Interviewer: This site has a phenylalanine on a loop, among methionines and lysines. Which protein is it?

Designer: A TfoX N-terminal domain-containing protein from unclassified Chloroflexota, possibly just one domain of it. Every structure and outcome here comes from computational prediction, not measurement.

Interviewer: The target sequence is: MPYNLNLAQRIREILGVRSGLIEKKMFGGVGFLINGNMSCGVLGNDLIVRVGPDRNVSALSQAFAMPFLAPGGKPMAGWVLVALEGLQNDQDLQRWVEQGNEYAQSLPEKK

The starting 64-residue minibinder is: MSYEEAKEKYEEIKDEVDAYHESGGKPLKTEEDFVKYFLNAPEYDFSEDELKEIFKLYKKEFLD

The two are predicted to dock like this:
């Protein structure tokens, strides 16, 4: 599946150069991983963000946020999709990306 | 395909598979489901035979 390249570039600008950052194709789009743990990514025109289980309810209460579904249609706990309409301001995108970064950095490094 | 080739290809999908299992999803319980999913994934270029070999590594890590 193609993904929004401009959104991906906006994410790269927020992330900058940092240790342990990897960009790779995932979920039919692109993922940004810190120390082997996904922070966020782009799926079609949507931002996918791993906010973690503790922030799941509050993240899903935000406008334009919706559950990310695993194969078989089950919600993945702690993952949200954010529609592009909720990301028009760079500050809104930055707040979502920072939540993903915080959660990814809280996890043990993957080898 | 060699073991080293299978291991390299497994590493390409491992982060996606880890994310599913860490988040309460266990959607790929059989070889048939695993092969069907990754044959239809546009980001990977694996043959059916390659995926059957990769599944052996996946099964050992996540299902056994």

How do they meet?

Designer: Mainly through the binder's first helix, which lies against that target residue, Phe27, and reaches Lys24, Arg50 and Lys110 with acidic side chains. Each step is compared with the reference, the best design so far.

Interviewer: Does D15S improve on the start?

Designer: No, it's predicted to be far worse. Binder Asp15 forms a salt bridge with target Lys24 and packs against Met26 and Leu33. Serine is shorter and uncharged, which probably explains why no reliable complex emerges.

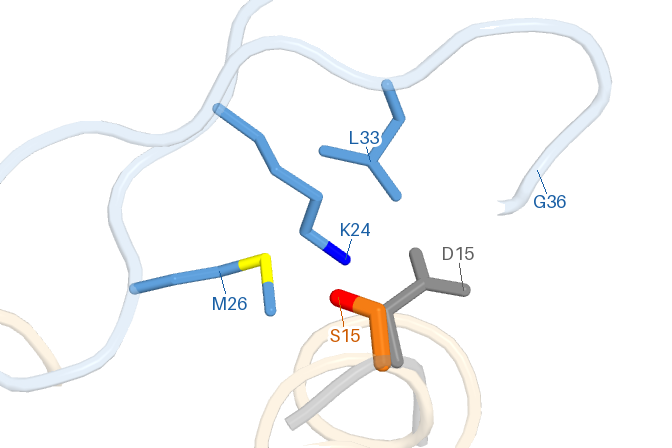
D15S overlaid on the earlier pose near target Lys24, Met26 and Leu33, with the old side chain gray, the new orange and target residues blue. Each close-up shows one of several predicted models, with close polar atoms joined by dashes; some don't hold up in repeat predictions, and the text doesn't count them.

Interviewer: Is binding preserved with E22N?

Designer: No, predicted binding drops sharply. Glu22, on the same helix, pairs with target Arg50 and Lys110. Asparagine has neither the charge nor the reach, and the binder's placement becomes uncertain.

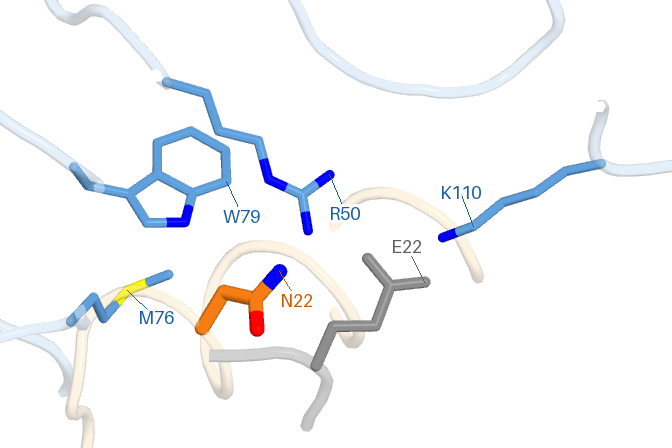
E22N overlaid on the earlier pose near target Arg50 and Lys110.

Interviewer: Tighter or looser after S23L with E43Q?

Designer: Much looser, in the prediction. Binder Ser23 touches target Met76 and hydrogen-bonds to Ala77 and Trp79, while loop residue Glu43 bonds to the target backbone at Phe27 and Gly28. The variant has no dependable pose. Leucine may crowd the site, but either substitution could be responsible.

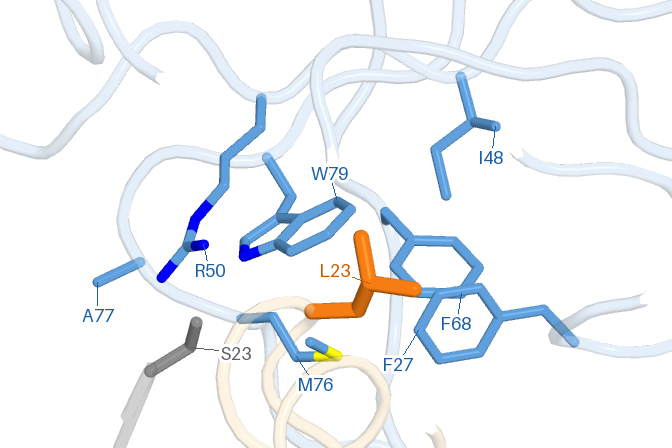
S23L overlaid on the earlier pose near target Met76, Ala77 and Trp79.

Interviewer: Is Y20F with E43W an improvement?

Designer: No, it's predicted to be on par. Binder Tyr20 contacts target Phe27, Ala70, Pro71 and Met76, and phenylalanine here keeps only Ala70 and Met76. Trp43 trades glutamate's hydrogen bonds for packing against Phe27, Gly28 and Pro71, so gains and losses may cancel.

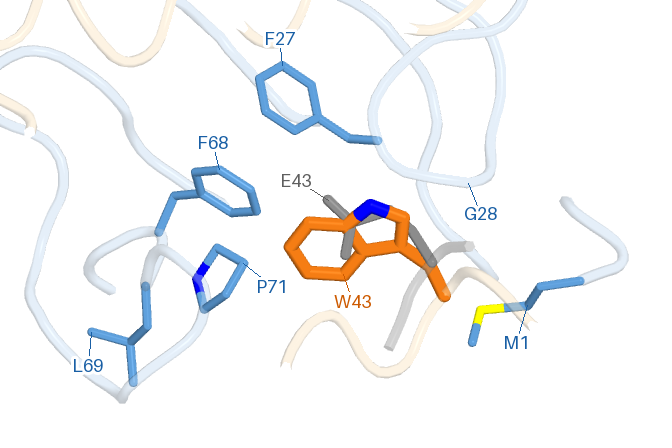
E43W near target Phe27, Gly28 and Pro71, with the old binder overlaid on the new pose.

Interviewer: Does binding hold with Y20F alone?

Designer: It holds and improves, by prediction, making this the reference. Phe20 keeps all four of tyrosine's partners, and binder Ala19 now meets target Phe27. This nonpolar patch probably prefers a ring without a hydroxyl. The comparison suggests Trp43 offsets that benefit.

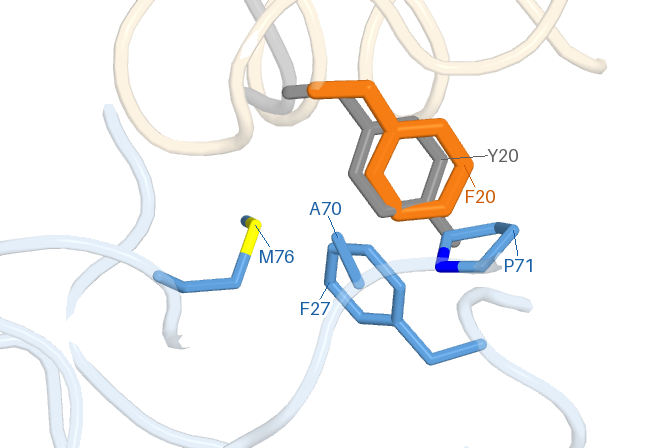
Y20F among target Phe27, Ala70, Pro71 and Met76.

Interviewer: Tighter or looser with A19E and Y44Q?

Designer: Far looser, as modelled, with no trustworthy pose. Binder Ala19 sits against target Phe27 and Trp79, whereas loop residue Tyr44 only grazes Lys25 and Met26. A carboxylate beside those rings seems unfavorable, though the substitutions aren't separated.

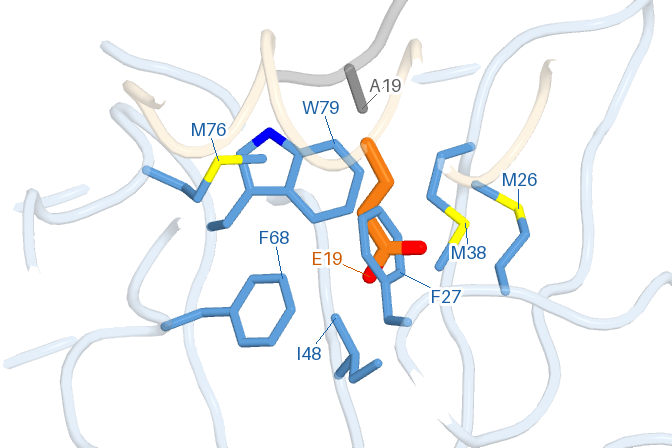
A19E overlaid on the earlier pose near target Phe27 and Trp79.

Interviewer: Does E43G beat the reference?

Designer: No, it's a predicted setback. Glu43's packing and its hydrogen bonds to target Phe27 and Gly28 give way to a backbone bond with Lys25, apparently too little compensation. Binder Ser23 also stops packing against target Trp79.

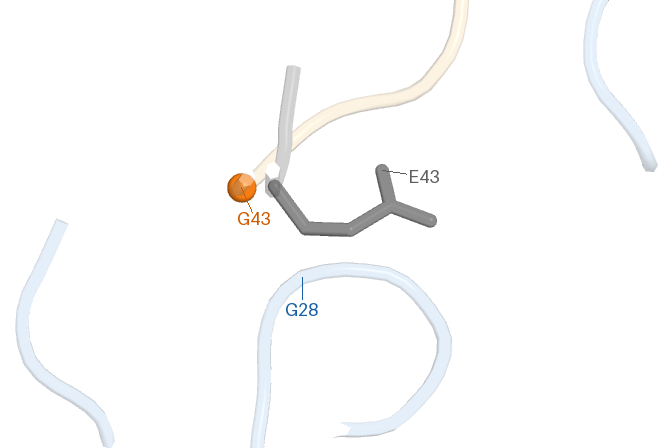
E43G near target Gly28, with the old binder overlaid on the new pose.

Interviewer: Is binding preserved with G25A and A41T?

Designer: Preserved and improved, computationally, so both enter the reference. In the binder's loops, Ala25 rests against target Lys74, which glycine only brushed, and Thr41 makes new, faint contact with Phe27 and Gly28. Binder Pro27 gains target Ala70, though Ser23 loses its bonds to Ala77 and Trp79. Extra loop packing may outweigh that, but neither substitution can be credited alone.

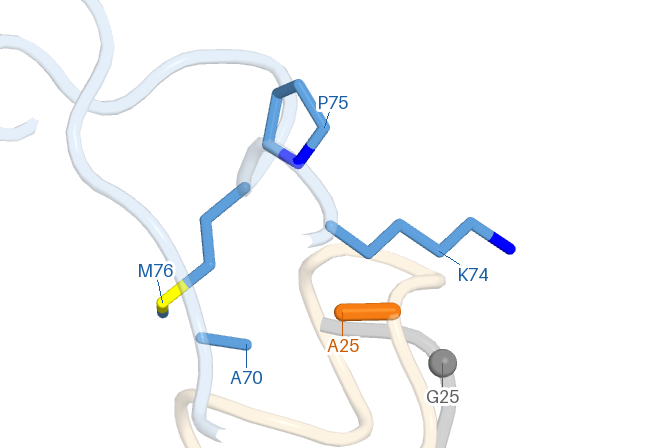
G25A near target Ala70, Lys74 and Pro75.

Interviewer: Tighter or looser after E12Y and E43L?

Designer: Predicted to be much looser, without a convincing complex. Glu12, in the first helix, only skims target Lys24 and Lys25. Glu43 now packs against target Pro2, Lys25 and Gly28. Removing two acids near lysines could hurt, though their shares are unknown.

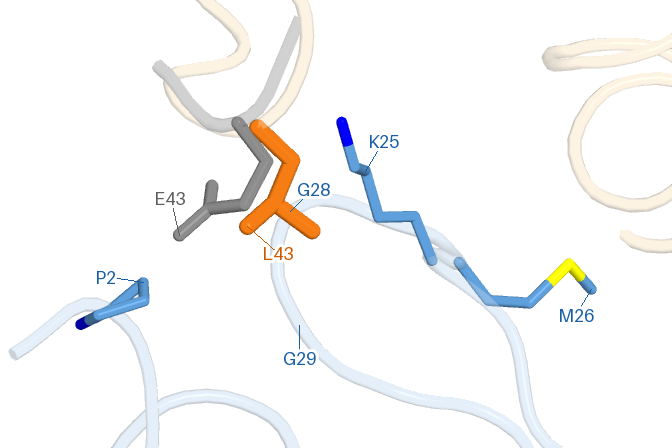
E43L overlaid on the earlier pose near target Pro2, Lys25 and Gly28.

Interviewer: Is E16D with A19E an advance?

Designer: No, it's a large predicted setback, and the pose is unresolved. Glu16, also in the first helix, lies against target Met26 and Phe27 and hydrogen-bonds to Phe27's backbone. Aspartate may fall short, while Glu19 again puts charge beside the target's rings.

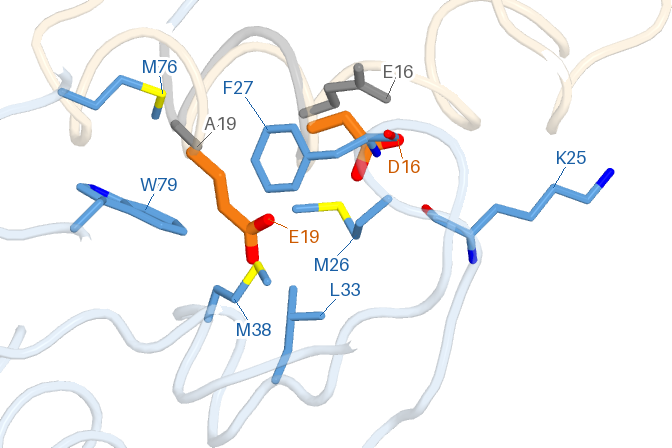
E16D and A19E overlaid on the earlier pose near target Met26, Phe27 and Trp79.

Interviewer: Does binding survive E16D with E22Q?

Designer: No, it's expected to fall steeply, again with no reliable placement. Glutamine keeps Glu22's length but cannot form salt bridges with target Arg50 and Lys110. With binder position 16 also shortened, this doesn't isolate the charge.

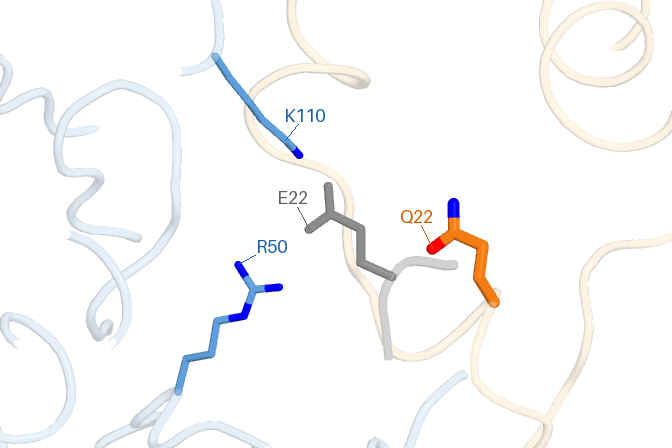
E22Q overlaid on the earlier pose near target Arg50 and Lys110.

Interviewer: Tighter or looser with E16L?

Designer: Far looser, by prediction. Leucine still touches target Phe27 but loses Met26 and the backbone hydrogen bond. Binder Phe20 also loses target Ala70, and Glu43 its bond to Lys25. Glutamate's polar tip seems to anchor this region.

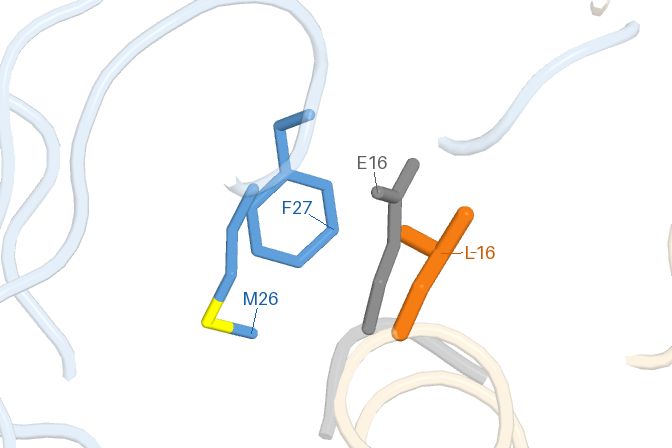
E16L beside target Met26 and Phe27.

Interviewer: Do E16I and F20N improve things?

Designer: No, the prediction is far worse, with no settled pose. Isoleucine cannot make Glu16's hydrogen bond, and asparagine puts a small polar group where Phe20 covers the target's nonpolar patch. Either could account for it.

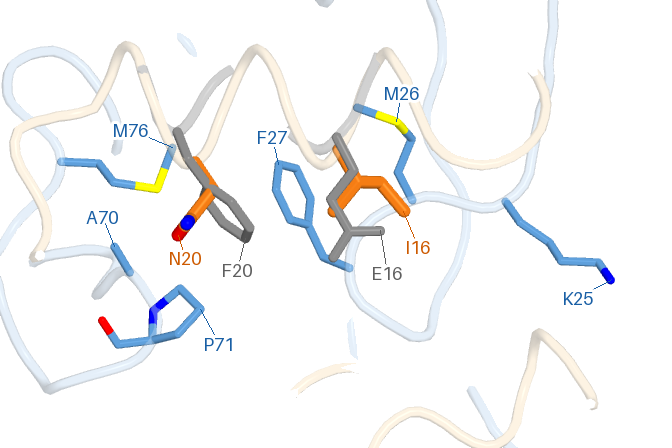
F20N and E16I overlaid on the earlier pose near target Met26, Phe27, Pro71 and Met76.

Interviewer: Is binding retained with A19F and G24Y?

Designer: No, modelled binding is greatly reduced and the pose uncertain. Binder Ala19 fits against target Phe27 and Trp79, and loop residue Gly24 lightly touches Lys74. There may be too little room for one or both new rings.

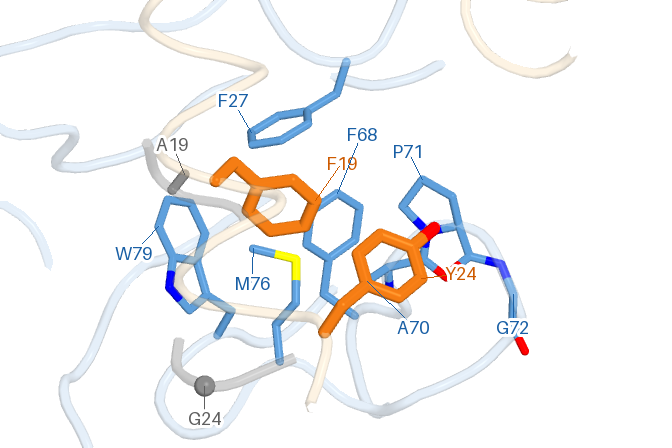
A19F and G24Y overlaid on the earlier pose near target Phe27, Pro71 and Trp79.

Interviewer: Tighter or looser after V17I with E43G?

Designer: Tighter, as predicted, so this becomes the reference. Neither valine nor isoleucine at binder position 17 steadily touches the target. Gly43 keeps the backbone bond to target Lys25 but sheds glutamate's packing. The contacts don't explain the gain. Since E43G alone hurt earlier, Ile17 or the intervening loop substitutions may matter.

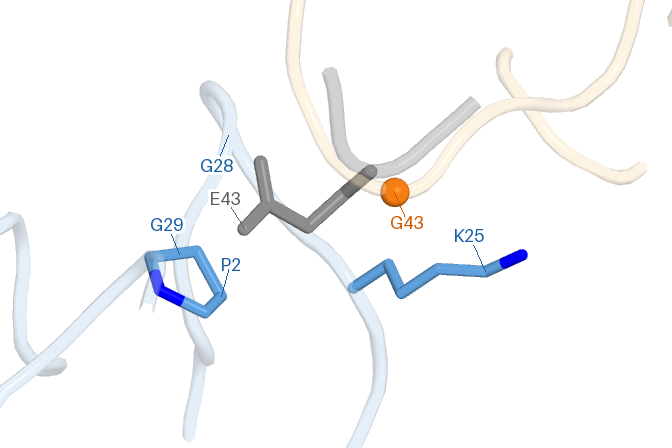
E43G near target Pro2, Lys25 and Gly28.

Interviewer: Is Y37L an improvement?

Designer: No, it's predicted to be much worse. Leucine, in the binder's second helix, still meets target Pro71 as tyrosine does. But despite new hydrogen bonds elsewhere, binder Asp18 loses its salt bridge to target Lys110, Ala19 loses Phe27, and Phe20 loses Ala70. The larger ring may help seat the first helix.

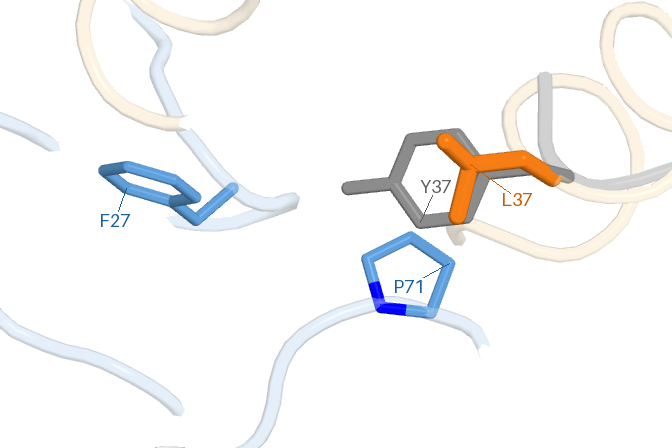
Y37L near target Phe27 and Pro71.

Interviewer: Which design is best overall?

Designer: The one carrying V17I, Y20F, G25A, A41T and E43G. Its predicted interface is confident and far better than the start's.

Its sequence is: MSYEEAKEKYEEIKDEIDAFHESGAKPLKTEEDFVKYFLNTPGYDFSEDELKEIFKLYKKEFLD

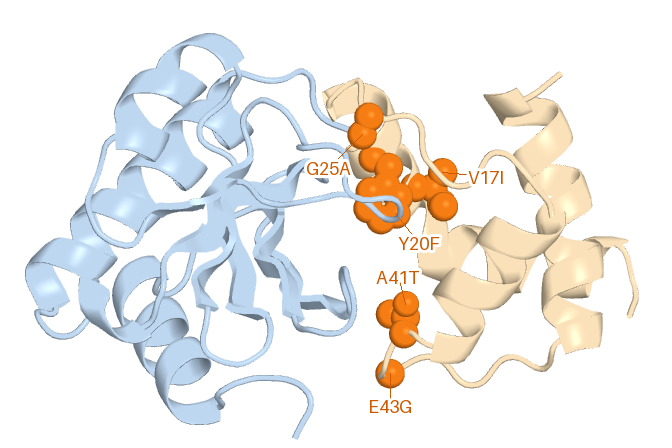
The final complex, with the target pale blue, the binder pale orange and side chains that differ from the start as orange spheres.

Interviewer: What does this target want from a binder?

Designer: The predictions favor a helix with acids around a nonpolar center. Binder Asp15 pairs with target Lys24, Asp18 with Lys110, and Glu22 with Arg50 and Lys110, while Glu16 bonds to Phe27's backbone. Phenylalanine suits binder position 20, against target Phe27, Ala70, Pro71 and Met76, with Tyr37 also against Pro71. Small side chains at binder positions 19 and 23 and modest loop packing look favorable, though that evidence comes from paired substitutions. Position 43 depends on context. The predictions argue against shortening or neutralizing the acids at 15, 16 and 22, shrinking Tyr37 and, more tentatively, adding bulk or charge at 19.